User: The target is the motility quorum-sensing regulator MqsR from Myxococcota, and the binder is an antibody Fv. Where do they meet?

Target: MEKRTPTYDLEGFRQEFCSAKALRMTRTAQDTGLQLGLTLQDVVQVVQSMKRAHFSKSMTSHANHRIWQDVYHVPWGSVLLYVKLTVDDRGRLILSMKEK

Starting Fv: VH: QVQLLESGGKLVKPGGSLRLSCAASGFTFSYYDMIWIRQAPGKGLEWISYINRSGSKTIYADSLMGRFTISRDNAKNSLYLQMNSLRTEDTAVYYCARDDGYDDEEEKVYTYLDHWGQGTLVTVSS VL: DIVMTQSPLSLPVTPGEPASISCRSSQSSLERKSAIYVEWYLQKPGQSPQLLIYLASILFSGVPDRFSGSGSGTDFTLKISRVEAEDAGVYYCMQRVEYPLTFGGGTKVEIK

The two are predicted to dock like this:
């Protein structure tokens, strides 16, 4: 399922992911950061730079149809990042990221 | 307070069987994946087995050659290791550890072993 | 299987002096997959192991800032800026790139 409105509050993610130690990243996000030469602090700055205007869609997880995923397209230098904001089965905030 | 307490370690003869338990308290057990790790006397650490939080996925070290079975009972906050066909090289302290992560087949979050039990000694000897 | 090779095997240190422990992964950073998936554990005498560092360089909660971790790819280092008596024990690196999870052989830090 897809919708054109965010499921999650972007400000909540910016507040939570305010330091490298606070990041909760998927393995995909870790690998993307390494491929692009981003430090964990750079990933924090990616999150801090995100705006409502970057929002693309919200969609349900294929693995769990009750969990929504907010997709943002975030400019970063010369690349466009596909950033996914979601939650785990406890409601903890999760960041995933790949190059678009 | 997070606690993991292993039990069941004792002296057994080669070829015997033994079941280890790991009792969890102070946290929601069903939210965590679990791992068994062992340490032979005077030796280093060896990963043995993994079980995900639902119990639907298990992984074993090849060195076990199918002799051990990991399981869990989330209603009893307990992790188990059934050990069969025991050998002298299985003599070790056995630790349980919890794995703080998330895996839903689509997204996997990096994990680490933030809490370990005290260990239980298994001695396999004639 | 990925082999983690630690050096030195034994490290006698005088209190207040720095210590450095290295760990090398047998698997190169293929497409950078193993670049930071290393953890460091300390096993103090008579105790179970405790987590010190994850993702090669991030200190676990409550770990003193005299500990630091660095490295990427195949070469990883744990440093103690000023060793204290309570730092004695065996230090293990572990890779979390793939199963089986594998530990280094350990580095015994002894206080002189």
């Amino acid at each position: 399922m897809e919708k054109r409105t965010p499921t999650y509050d972007l400000e909540g993610f910016r507040q939570e992911f305010c330091s490298a130690k606070a990041l909760r990243m998927t393995r995909t996000a870790q690998d993307t950061g390494l491929q692009l030469g981003l430090t964990l602090q750079d990933v924090v700055q990616v999150v801090q730079s995100m705006k409502r205007a970057h929002f693309s869609k919200s969609m349900t997880s294929h693995a769990n149809h009750r969990i929504w995923q907010d997709v943002y397209h975030v400019p970063w230098g010369s690349v466009l990042l596909y950033v996914k904001l979601t939650v785990d089965d406890r409601g903890r905030l999760i960041l995933s990221m790949k190059e678009k | 307070q997070v606690q993991l307490l292993e039990s069941g370690g004792k002296l057994v003869k080669p070829g015997g069987s033994l079941r280890l338990s790991c009792a969890a308290s102070g946290f929601t057990f069903s939210y965590y994946d679990m791992i068994w790790i062992r340490q032979a006397p005077g030796k280093g650490l060896e990963w043995i087995s993994y079980i995900n939080r639902s119990g639907s996925k298990t992984i074993y070290a090849d060195s076990l050659m199918g002799r051990f079975t990991i399981s869990r009972d989330n209603a009893k906050n307990s992790l188990y290791l059934q050990m069969n066909s025991l050998r002298t090289e299985d003599t070790a302290v056995y630790y349980c550890a919890r794995d703080d992560g998330y895996d839903d087949e689509e997204e996997k979050v990096y994990t680490y072993l933030d809490h370990w039990g005290q260990g239980t000694l298994v001695t396999v000897s004639s | 299987d990925i082999v983690m090779t630690q050096s030195p095997l034994s490290l006698p240190v005088t209190p207040g002096e720095p210590a450095s422990i290295s760990c090398r992964s047998s698997q190169s950073s293929l497409e950078r997959k193993s670049a930071i998936y290393v953890e460091w554990y300390l096993q103090k005498p008579g105790q179970s192991p405790q987590l010190l560092i994850y993702l090669a360089s991030i200190l676990f909660s409550g770990v003193p800032d005299r500990f630091s971790g660095s490295g990427s790819g195949t070469d990883f280092t744990l440093k103690i800026s000023r060793v204290e008596a309570e730092d004695a024990g065996v230090y293990y690196c572990m890779q979390r790139v793939e199963y089986p999870l594998t530990f280094g052989g350990g580095t015994k830090v002894e206080i002189k």

Model: The site spans a target helix carrying R27, Q30 and D31, strands carrying K84 and I94, and the charged stretch from D88 to R92. All structures and binding outcomes here are computed, not measured. Binder residues are marked HC (heavy chain) or LC (light chain); unmarked residues are the target's. Numbering is sequential along each chain.

User: HC G101 grazes R92, and LC L59 grazes K21. Is the effect of HC G101→A/LC L59→Y on affinity positive, negative, or null?

Model: Negative, as predicted. No reliable pose emerges, so contacts cannot explain the loss.

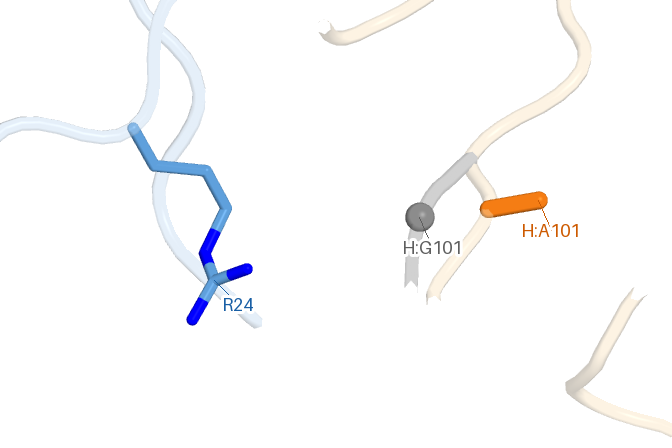
HC G101→A near target R24, with the old side chain gray, the new orange and the target blue. These views use one predicted model apiece and draw its polar contacts as dashes; some don't hold up in repeat predictions, and the text doesn't count them.

User: HC D104 rests against A63. Would HC D104→N/LC L59→Q hurt the binder's grip?

Model: No, it should improve it, and this becomes the parent sequence. HC N104 still meets A63, LC Q59 hydrogen-bonds to K21, and LC Y37 gains a bond to the R27 backbone. An amide probably suits lysine better than leucine does, though neither replacement is isolated.

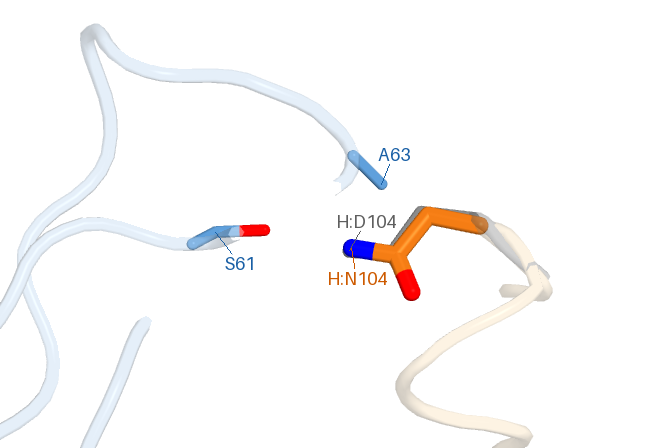
HC D104→N beside target S61 and A63.

User: HC V109 contacts R24, T26 and I94; LC S34 brushes D31 and L34; LC L55 meets Q30; the LC V97 backbone bonds to R27. Does HC V109→I/LC S34→F/LC L55→I/LC V97→L bind more tightly than the parent sequence?

Model: No; predicted binding is weaker. LC F34 lies against D31 and LC I55 keeps Q30, but HC I109 retains only I94, and LC L97 loses the hydrogen bond. The larger side chains may fit less well.

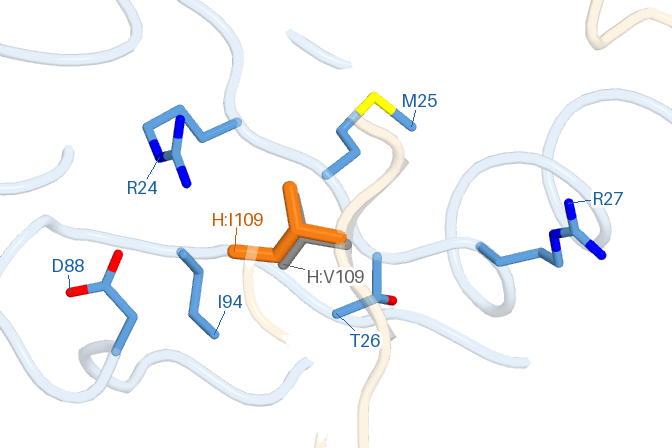
HC V109→I among target R24, T26 and I94.

User: HC E107 touches T26, salt-bridges to K84 and hydrogen-bonds to S96. After HC E107→R, does binding go down?

Model: No, predicted binding goes up, and the replacement is kept. Arginine bonds to S61 and lies along I67, T86 and D88. Its reach may outweigh the lost salt bridge and several contacts lost elsewhere.

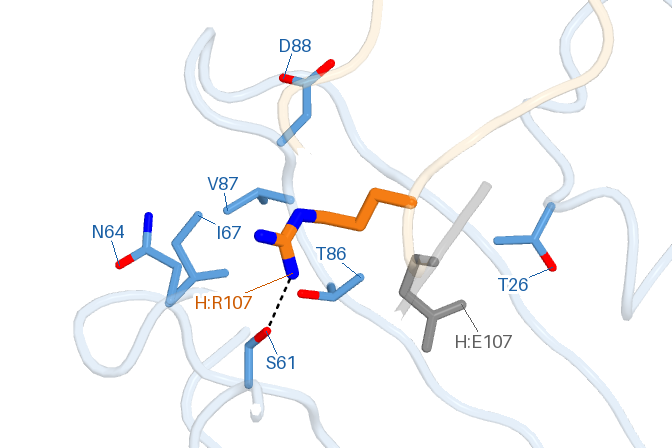
HC E107→R with target S61, I67, T86 and D88.

User: HC Y32 skims R90, while HC R53 pairs with D89 near the like-charged R90. What is the effect of HC Y32→H/HC R53→K on affinity?

Model: Strongly negative in the prediction. Histidine still skims R90 and lysine still pairs with D89, so the contacts leave this loss unexplained.

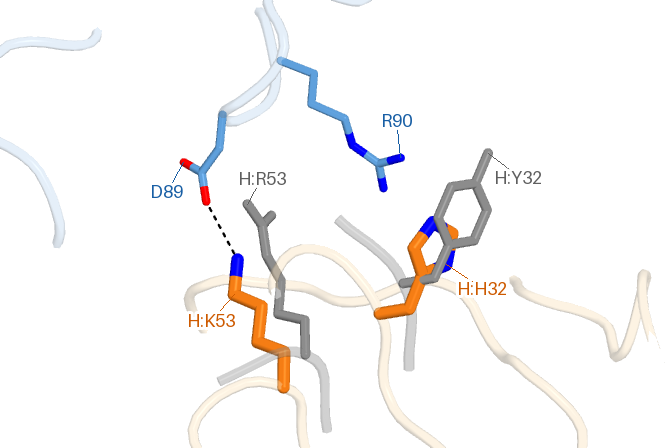
HC Y32→H/HC R53→K beside target D89 and R90.

User: HC Y31 holds R90 by packing and a backbone bond, HC E106 and HC R107 bond to S61, and LC K33 grazes D31. Would HC Y31→E/HC E106→T/HC R107→Q/LC K33→Y hurt the grip?

Model: Yes, it is expected to weaken binding greatly, with no dependable pose. Shortening both partners of S61 may contribute.

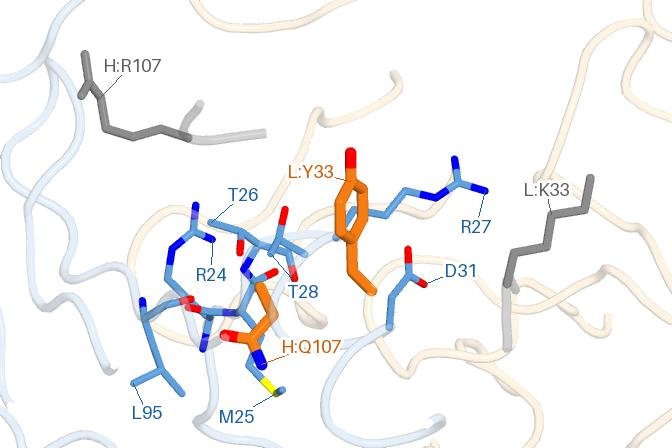
HC R107→Q/LC K33→Y overlaid on the parent pose, near target T26, R27 and D31.

User: The backbones of HC G101 and HC K108 bond to R90 and R27 respectively; LC S34 brushes the helix, and LC L55 meets Q30. Does HC G101→K/HC K108→E/LC S34→D/LC L55→N bind more tightly?

Model: No; modelled binding is far weaker, and the pose is uncertain. Lysine near the target's arginines and aspartate near D31 could both be repelled.

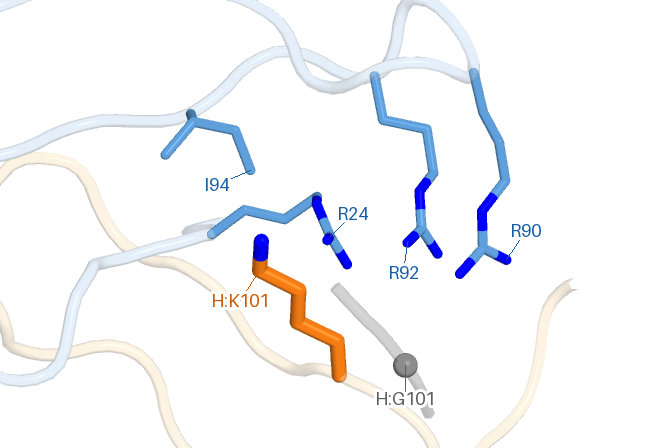
HC G101→K overlaid on the parent pose, near target R24, R90 and R92.

User: HC D103 sits against the like-charged D89, and HC V109 against R24, M25 and I94. After HC D103→Y/HC V109→P, does binding fall?

Model: Yes, it is predicted to fall sharply, without a reliable pose. Proline may distort the loop beside its backbone bond to R27, though tyrosine's bulk could also matter.

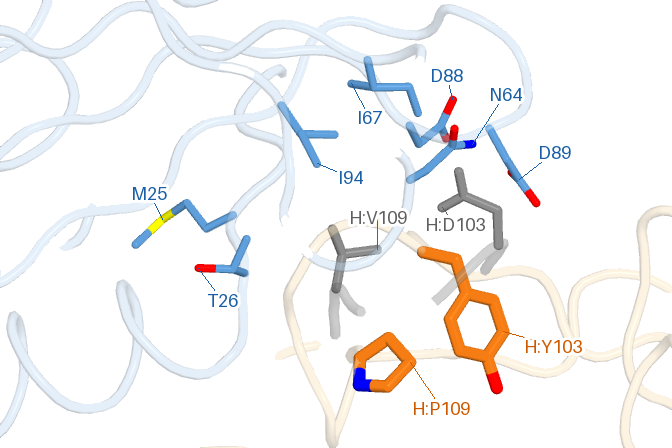
HC D103→Y/HC V109→P with target M25, D89 and I94.

User: HC D100 salt-bridges to R24, R90 and R92, and LC R32 leans on Q35. Is HC D100→W/LC R32→Q positive, negative, or null for affinity?

Model: Very negative, as computed, with no settled pose. A bulky, neutral tryptophan cannot balance those arginines, which is a likely contributor.

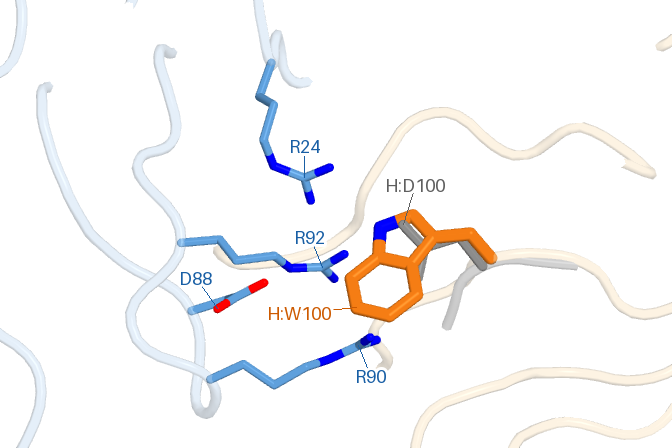
HC D100→W overlaid on the parent pose, among target R24, R90 and R92.

User: At R90, HC Y32 makes light contact and HC G101 a backbone bond; LC R96 and LC V97 do likewise at R27. Would HC Y32→E/HC G101→E/LC R96→P/LC V97→D loosen the grip?

Model: Yes, severely, according to the prediction, and no pose is trustworthy. Acids near arginines are apparently not enough; losing glycine or adding proline may disturb the loops.

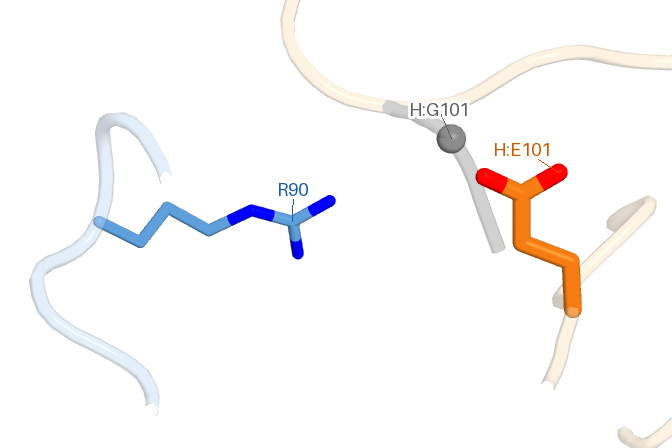
HC G101→E overlaid on the parent pose, beside target R90.

User: HC R53 pairs with D89, HC K108 bonds to the R27 backbone, and LC R96 grazes R27. LC Y37 contacts R27 and Q30 and bonds to D31. Does HC R53→Y/HC K108→H/LC Y37→Q/LC R96→L bind more tightly?

Model: No; computed binding is much weaker, with no clear pose. Giving up both a salt bridge and an aromatic contact with the helix is a plausible cause.

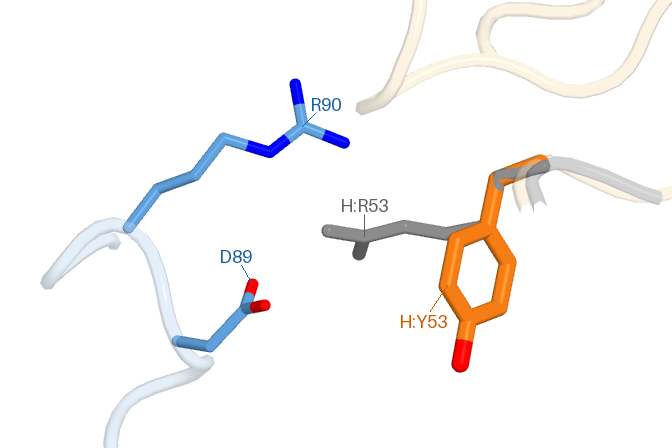
HC R53→Y overlaid on the parent pose, beside target D89 and R90.

User: HC K108 holds R27 backbone to backbone. After HC K108→V alone, does binding go down?

Model: Yes, predicted binding drops steeply. Valine makes no stable target contact, and HC G101 loses its bond to R90, although HC Y32 gains one. The branched side chain may shift the loop in this sequence context.

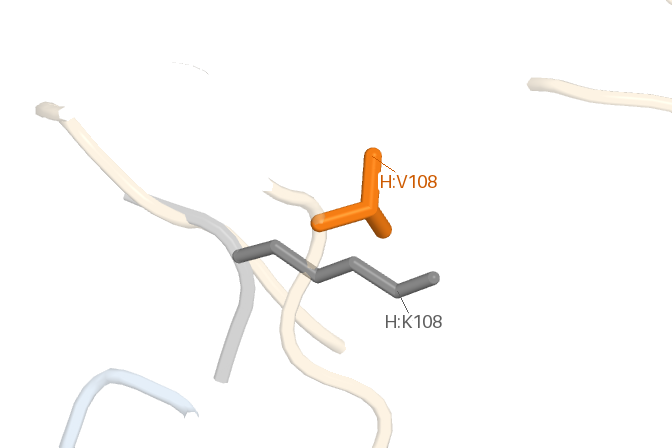
HC K108→V, with no target residue close enough to draw.

User: HC R107 reaches S61, I67, T86 and D88; HC K108 holds R27; LC S34 brushes R27, D31 and L34; LC I58 contacts K21 and L40. How does HC R107→N/HC K108→V/LC S34→K/LC I58→V affect affinity?

Model: Positively, in the prediction, making this the parent sequence. HC N107 touches T26 and bonds to Q69 and K84, LC K34 meets D31, and LC V58 keeps K21. HC V108 retains the R27 backbone bond here, so the accompanying replacements seem to accommodate a valine that is harmful alone. None can be credited individually.

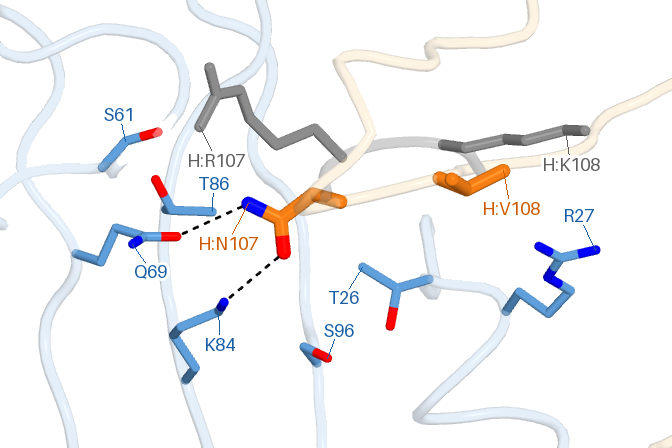
HC R107→N/HC K108→V with target T26, R27, Q69 and K84.

User: HC D100 now salt-bridges to R90 and R92. Would HC D100→S hurt the grip?

Model: Yes, it should weaken binding. Serine only grazes R24 and R92. With tryptophan also appearing in a weaker variant, the negative charge seems important here.

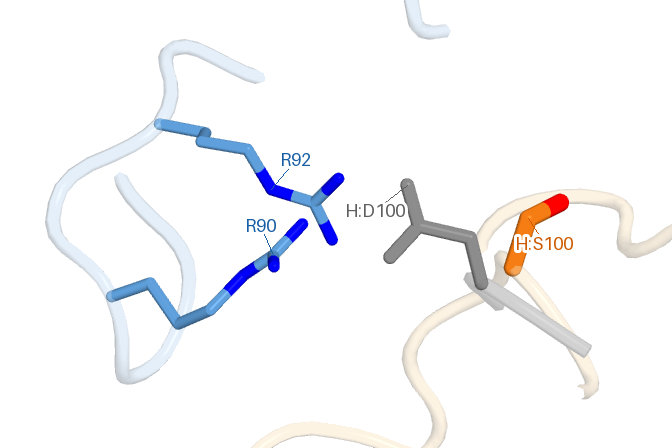
HC D100→S beside target R90 and R92.

User: The framework residue LC Y54 just reaches K21. Does LC Y54→L bind more tightly than the parent sequence?

Model: No; predicted binding is far weaker. Leucine has no lasting target contact, and LC K33 loses its backbone bond to Q35. These changes hardly explain so large a loss; the ring may support neighbouring loops.

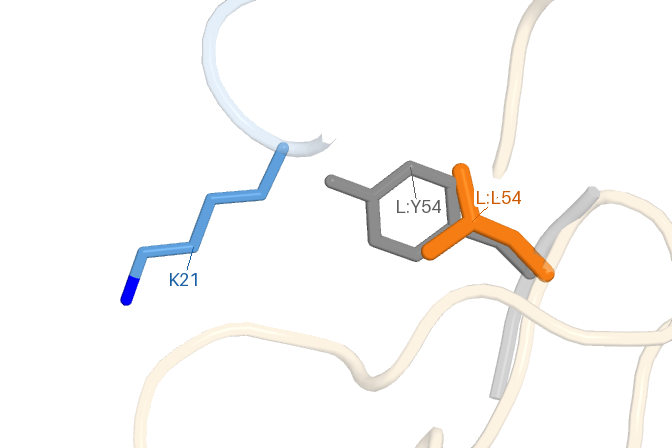
LC Y54→L near target K21.

User: Which design is best overall?

Model: The one carrying HC D104→N/HC E107→N/HC K108→V/LC S34→K/LC I58→V/LC L59→Q. It is predicted to bind far better than the start, with a confidently modelled interface.

Final Fv: VH: QVQLLESGGKLVKPGGSLRLSCAASGFTFSYYDMIWIRQAPGKGLEWISYINRSGSKTIYADSLMGRFTISRDNAKNSLYLQMNSLRTEDTAVYYCARDDGYDNEENVVYTYLDHWGQGTLVTVSS VL: DIVMTQSPLSLPVTPGEPASISCRSSQSSLERKKAIYVEWYLQKPGQSPQLLIYLASVQFSGVPDRFSGSGSGTDFTLKISRVEAEDAGVYYCMQRVEYPLTFGGGTKVEIK

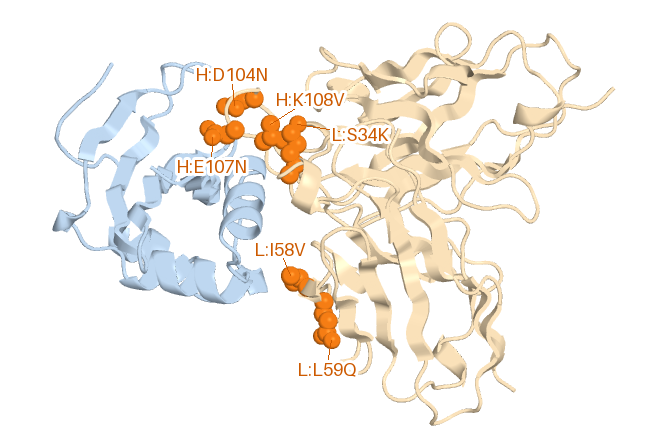
The final complex, with the target pale blue, the binder pale orange and side chains changed from the start as orange spheres.

User: What does this target want from a binder?

Model: The predictions favor an interface led by the third HC loop: an acid at HC 100 for R90 and R92, tyrosine at HC 102 and valine at HC 109 against I94, hydrogen-bonding side chains at HC 106 and HC 107 for S61, Q69 and K84, and an HC 108 backbone placed to meet R27. They favor keeping HC R53 opposite D89, LC Y37 on the helix and LC Y54 in the framework. Amides at HC 104 and LC 59, and lysine at LC 34, are supported only in combination.

They disfavor removing the HC D100 charge or introducing HC V108 alone. Replacing HC G101 or putting proline into the contact loops also looks risky, though that evidence comes only from combined replacements.